# Substitutions in a minibinder against tRNA sulfurtransferase

The target is tRNA sulfurtransferase from Gammaproteobacteria, possibly a single domain of it: MEVETVKAFGPNEVLLDIRSNDEVDEKPFMQEGVEVVALPFYKLSTKFGDLDQSKTYLLWCERGVMSRLQALYLSEQGFKNIKVYRP

The starting design is a 67-residue minibinder: SILERERATALRRFFALMRQVAAVVNRGEALGLDKSPEFQRQMEKLKRKQDPLADEYTRLSELIAQQ

The two are predicted to dock like this:
Amino acid sequence: MEVETVKAFGPNEVLLDIRSNDEVDEKPFMQEGVEVVALPFYKLSTKFGDLDQSKTYLLWCERGVMSRLQALYLSEQGFKNIKVYRP
Amino acid sequence: SILERERATALRRFFALMRQVAAVVNRGEALGLDKSPEFQRQMEKLKRKQDPLADEYTRLSELIAQQ
């Protein structure tokens, strides 16, 4: 089953910026009213479970390709609080 | 179908590469090296290996959707 892809944020949804630390520092994601958490893609499998699991995390990267595949990887591991943000 | 098998293969290869990435990250953290320039270069190299697999998955998904 594929992970849902959305273009907007609903209640209790957080943008999960999975770009490298350098990419985030160079070009931060900024959108009014959007909570943002940065977690580089290579730390997702070991650290995603430490995030507040009552929230839904919308994985995002600038090109949209890595976020989709990383979301599928987390979904395979059993996480259900995941979407892909692709405006 | 043949396209669906090829897409599944690309996904399995991507997941296998993610397990390699996790192993490198775990070792780097255990040695206290996860913020070093050398570690960052290794992560960029692995990202460059992942990008073609992600592109292939996307291309195959588009082709399957056109069936």

The site is mostly helical. One stretch of the target presents the aromatic rings of Phe41 and Tyr42. Another presents Val65, Met66, Leu69, Leu72 and Tyr73, interspersed with polar Gln70 and charged Arg63, Arg68 and Glu76. The binder faces them with two helices joined by a loop.

All structures and outcomes here come from a predictive model rather than measurement, and real binding may differ. Each candidate makes one substitution in the reference, meaning the best design so far. Residues below belong to the binder unless marked as the target's.

## Phenylalanine in place of Gln40

Q: What does an aromatic ring do at this polar position in helix 2?

A: The modelled interface improves. Gln40 has no stable contact with the target, whereas phenylalanine grazes target Tyr42. A little extra nonpolar cover for that ring may explain the gain, though the contact is light. Phe40 joins the reference.

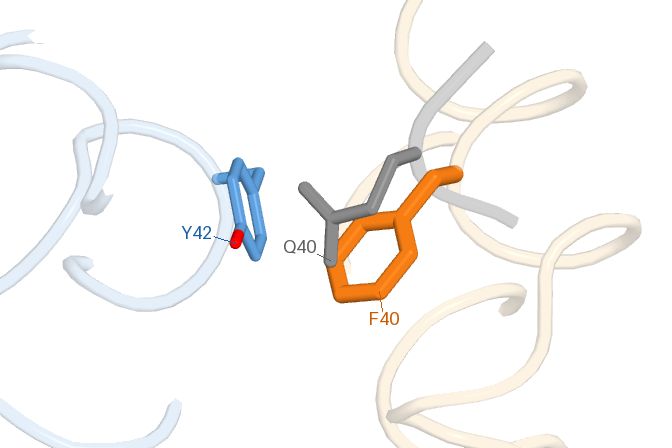
Phenylalanine in place of Gln40 beside target Tyr42, with the old side chain gray, the new one orange and the target blue. Here and below, any dashes link polar atoms that lie close in one sampled model; the discussion ignores those that don't recur across predictions.

## Tyrosine in place of Phe39

Q: Does adding a hydroxyl to the neighbouring ring in helix 2 matter?

A: It is expected to hurt. Phe39 rests against target Tyr42, which tyrosine only brushes, and Phe15 loses contact with target Met1. The hydroxyl, needing water or a hydrogen-bond partner, may shift the ring. Phe39 stays.

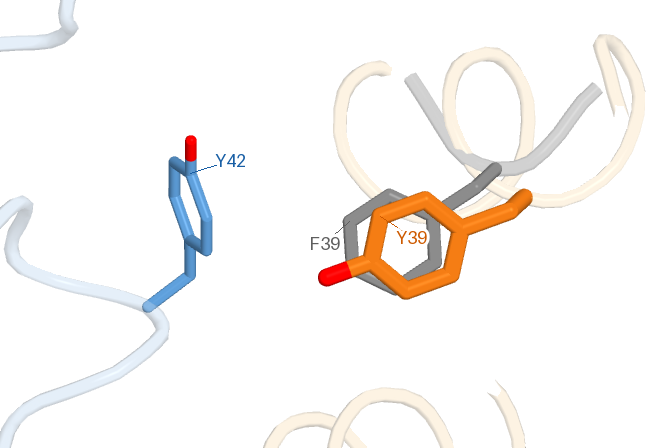
Tyrosine in place of Phe39, with target Tyr42.

## Alanine in place of Phe15

Q: What happens when this helix 1 side chain shrinks to a methyl group?

A: The candidate is far less likely to bind, by the model. Phe15 spans target Met1, Leu72, Tyr73 and Glu76, and of these alanine reaches only Tyr73. Removing the ring probably leaves a broad patch uncovered, and the reference keeps it.

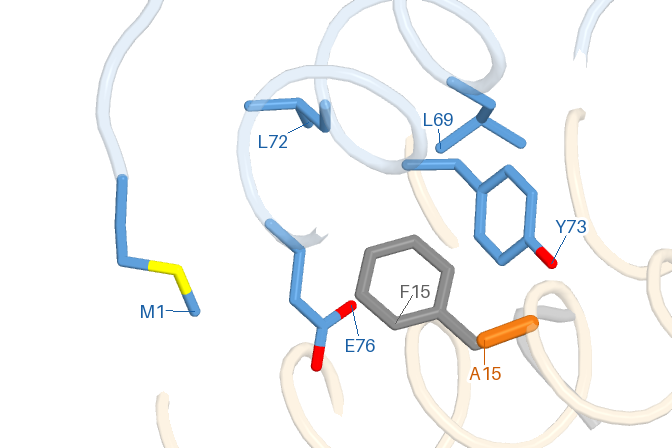
Alanine in place of Phe15, with target Met1, Leu69, Leu72, Tyr73 and Glu76.

## Aspartate in place of Tyr57

Q: How does a short acid compare with an aromatic residue here in helix 2?

A: The modelled interface deteriorates sharply. Tyr57 lies against target Leu69 and Leu72. Aspartate keeps the former and forms a salt bridge with target Arg68, to which Thr58 now hydrogen-bonds. Gln50 settles against target Met66, but Leu11 loses target Leu72 and Phe14 loses target Gln70. The new polar bonds apparently cannot repay the lost hydrophobic packing. Tyr57 stays.

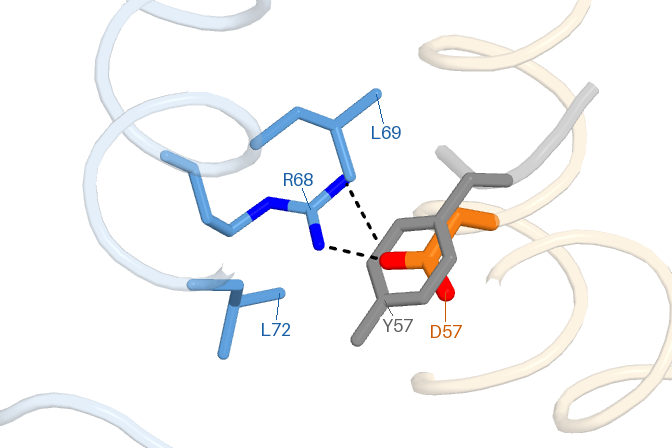
Aspartate in place of Tyr57, with target Arg68, Leu69 and Leu72.

## Glycine in place of Ala22

Q: What follows from removing this methyl group in helix 1?

A: The substitution is predicted to be neutral. Ala22 only skims target Ser45 and Thr46, and glycine makes no lasting contact, so those light touches seem to contribute little. The reference is unchanged.

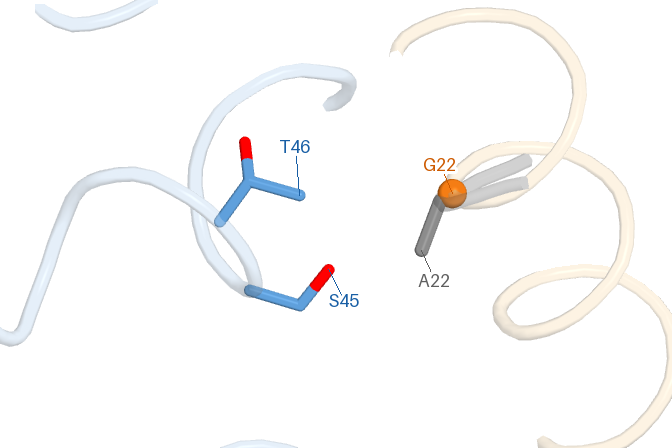
Glycine in place of Ala22, with target Ser45 and Thr46.

## Histidine in place of Gln50

Q: How does exchanging an amide for a polar ring in helix 2 turn out?

A: It is predicted to be strongly deleterious. Gln50 lightly touches target Phe41, Met66 and Gln70, while histidine holds none of them. Leu11 also parts from target Leu72, and Phe15 from target Met1. The rigid polar ring may fit poorly and disturb the binder's seating. Gln50 is retained.

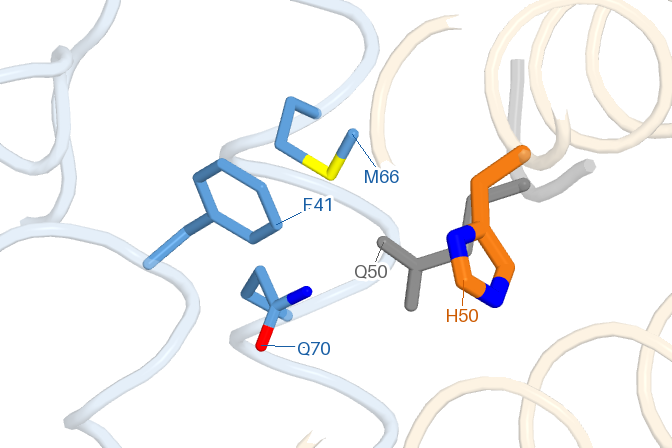
Histidine in place of Gln50, with target Phe41, Met66 and Gln70.

## Isoleucine in place of Met43

Q: What does branching do at this hydrophobic position in helix 2?

A: By the model, the candidate is far more likely to bind. Methionine contacts target Tyr42, while isoleucine meets both that ring and target Phe41. A compact, less flexible side chain may fit this aromatic patch more snugly. Ile43 is carried forward with Phe40.

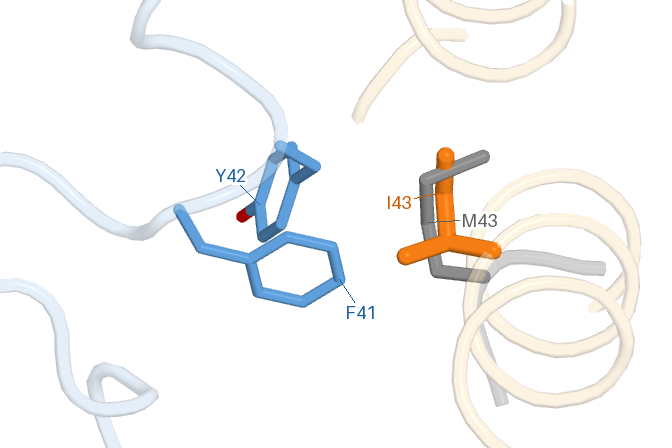
Isoleucine in place of Met43, with target Phe41 and Tyr42.

## Lysine in place of Leu33

Q: Does a positive charge in the connecting loop make a difference?

A: The modelled interface is about as good as before. Neither leucine nor lysine holds a contact with the target, which probably explains the indifference. The reference keeps Leu33.

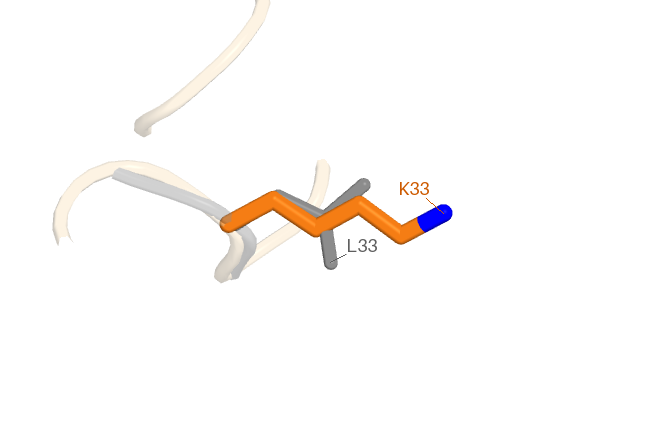
Lysine in place of Leu33, with no target residue near enough to show.

## Valine in place of Phe14

Q: How does a smaller hydrophobic residue fare at this helix 1 position?

A: It is expected neither to help nor to hurt. Phe14 covers target Met66, Leu69 and Gln70, of which valine keeps only Leu69, and Ile43 loses target Phe41. However, Met18 gains target Leu69 and Arg19 leans on target Tyr73, which may compensate. Phe14 stays.

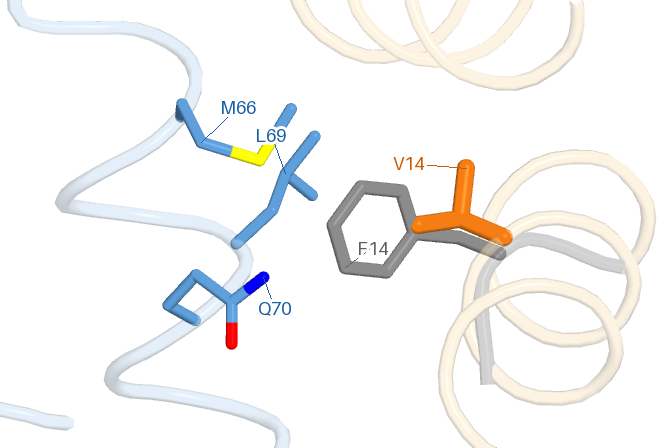
Valine in place of Phe14, with target Met66, Leu69 and Gln70.

## Glutamate in place of Ala22

Q: What if this small helix 1 residue becomes long and acidic?

A: The candidate is about as likely to bind, by the model. Where alanine brushes target Ser45 and Thr46, glutamate packs against and hydrogen-bonds to target Ser45 and Tyr73. The cost of stripping water from a charged group may cancel the benefit. Ala22 remains.

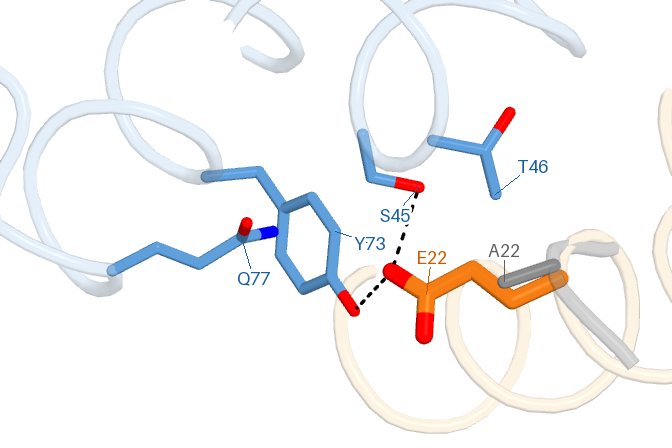
Glutamate in place of Ala22, with target Ser45, Thr46, Tyr73 and Gln77.

## Proline in place of Arg19

Q: What is the effect of a proline within helix 1?

A: It is predicted to be beneficial. Arg19 grazes target Tyr73, and proline has no persistent contact. Thr58 gains target Val65, while Phe14 loses target Gln70 and Ile43 loses target Phe41. Proline usually strains or bends a helix, and these contacts do not explain the gain. Pro19 joins Phe40 and Ile43 in the reference.

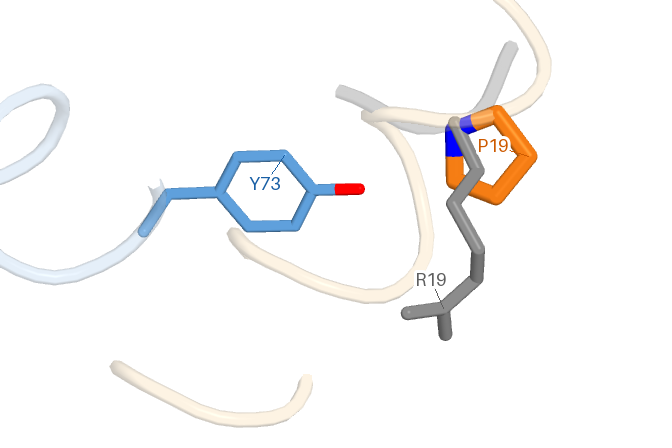
Proline in place of Arg19, with target Tyr73.

## Glutamate in place of Asp55

Q: Does lengthening this helix 2 acid by one carbon matter?

A: The predicted effect is neutral. Both acids form a salt bridge with Arg63 in a target loop, and glutamate also meets target Val65. The charge pairing seems to tolerate either length. Asp55 is kept.

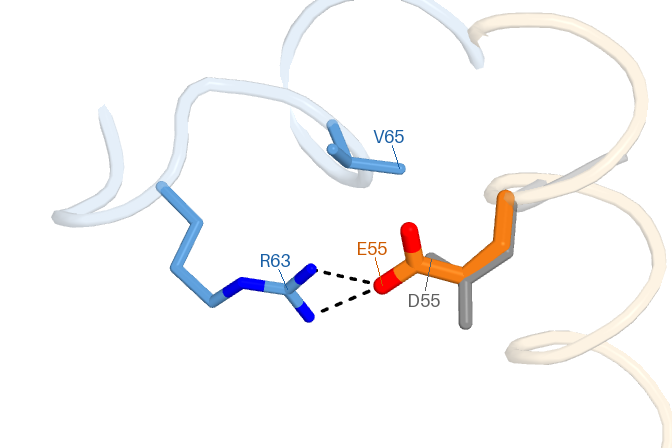
Glutamate in place of Asp55, with target Arg63 and Val65.

## Glycine in place of Ile43

Q: What happens with no side chain at this helix 2 position?

A: The substitution is expected to hurt badly. Ile43 sits against target Tyr42, and glycine loses that contact. Lost packing and glycine's low helix propensity probably both contribute. Ile43 stays.

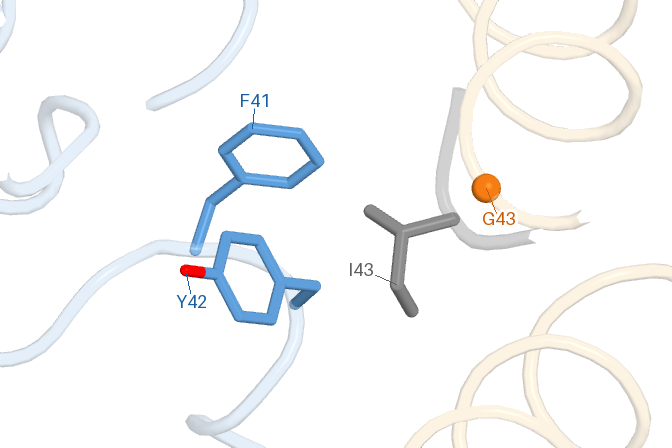
Glycine in place of Ile43, with target Phe41 and Tyr42.

## Methionine in place of Leu11

Q: How does an unbranched hydrophobic chain do here in helix 1?

A: The modelled interface neither improves nor deteriorates. Leucine contacts target Leu72, methionine contacts target Leu69 instead, and Phe14 regains target Gln70. This looks like an even trade of nonpolar contacts, and Leu11 remains.

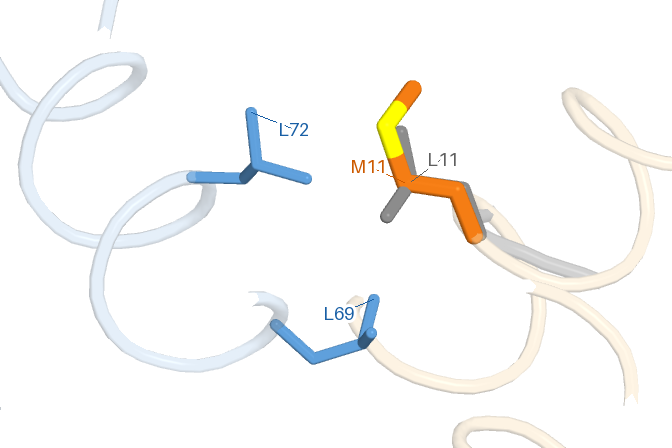
Methionine in place of Leu11, with target Leu69 and Leu72.

## Leucine in place of Gln50

Q: What does a nonpolar side chain of similar size do at this helix 2 position?

A: It is predicted to be neutral. In this reference Gln50 only skims target Gln70. Leucine rests on target Phe41 instead, and Phe14 recovers target Gln70. Histidine's earlier penalty may therefore reflect its ring more than the loss of the amide. Gln50 stays.

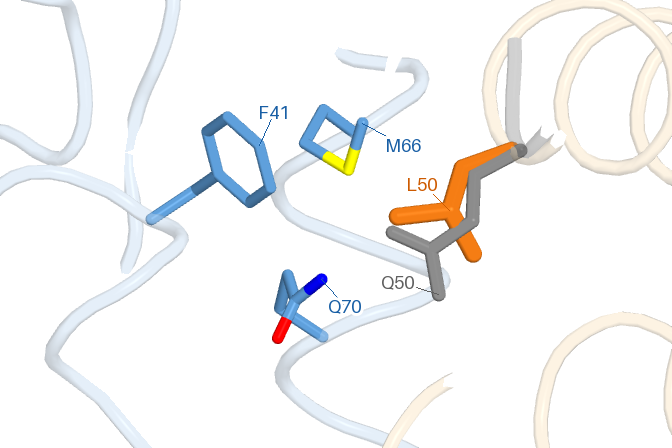
Leucine in place of Gln50, with target Phe41, Met66 and Gln70.

## Isoleucine in place of Thr58

Q: What comes of making this helix 2 residue larger and more hydrophobic?

A: The model finds binding about equally likely. Threonine contacts target Val65, and isoleucine adds target Arg68 and Leu69. Glu29 gains a salt bridge with target Lys43, but Leu11 loses target Leu72, which may offset the additions. Thr58 is retained.

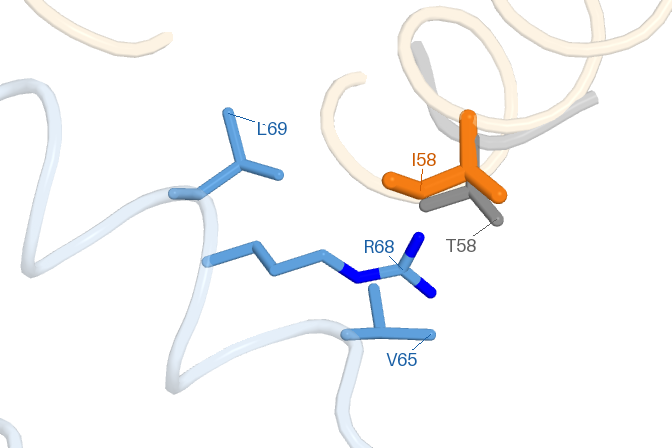
Isoleucine in place of Thr58, with target Val65, Arg68 and Leu69.

## Isoleucine in place of Lys47

Q: How does the binder respond to losing this positive charge in helix 2?

A: Little change is expected. Both side chains lie against target Phe41, suggesting that lysine contributes through its hydrocarbon stem. Val25 gains target Thr46 and Glu29 pairs with target Lys43, while Met18 loses target Gln70. The reference keeps Lys47.

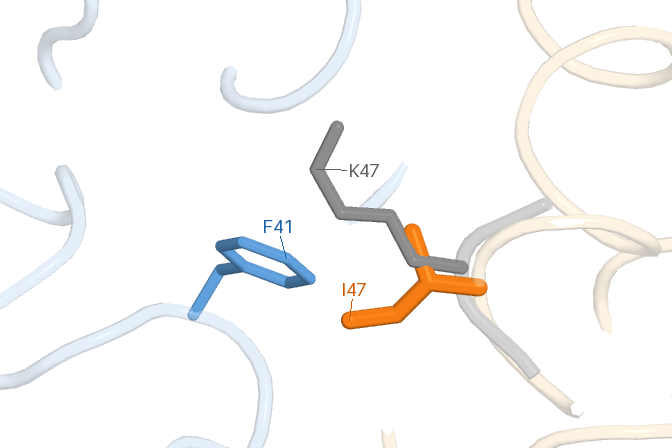
Isoleucine in place of Lys47, with target Phe41.

## The resulting design

The best design overall has proline in place of Arg19, phenylalanine in place of Gln40 and isoleucine in place of Met43: SILERERATALRRFFALMPQVAAVVNRGEALGLDKSPEFFRQIEKLKRKQDPLADEYTRLSELIAQQ

By the model, it is far more likely to bind than the start, and its interface is predicted with confidence.

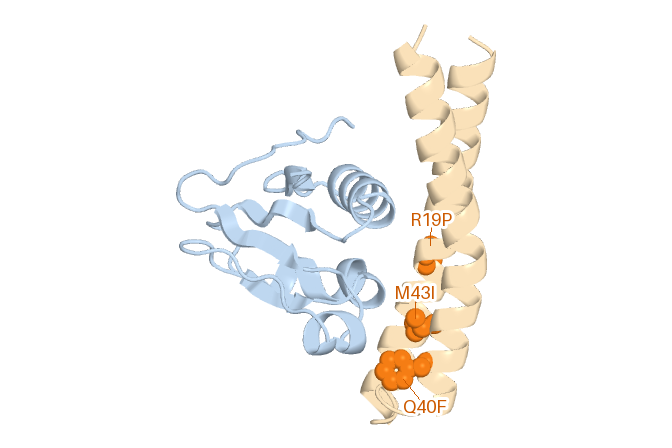
The whole final complex, with the target pale blue, the binder pale orange and the side chains of Pro19, Phe40 and Ile43 as orange spheres.

## What this target wants from a binder

The predictions favor hydrophobic cover over two patches. Target Tyr42 is met by Val21, Val25, Phe39 and Ile43, with binder Lys47 against target Phe41. Position 43 does best with branched isoleucine, and phenylalanine is preferred over tyrosine at 39 and over glutamine at 40. Around target Leu69, Leu72 and Tyr73, the model favors the large rings of Phe15 and Tyr57, supported by Leu11, Phe14, Met18 and Ala54. Positions 11 and 14 each tolerate the other hydrophobic residue tried.

Acids complete the modelled interface: Asp55 pairs with target Arg63, Asp34 with target Lys43, and Glu29 with target Lys47. Extra contacts alone, as at positions 22 and 58, bring no predicted gain. Proline is favored at 19, but the reason is too unclear to generalize to other helices.

The predictions argue against stripping the side chain at 15 or 43, trading the ring at 57 for a short acid, adding a hydroxyl at 39, or placing histidine at 50.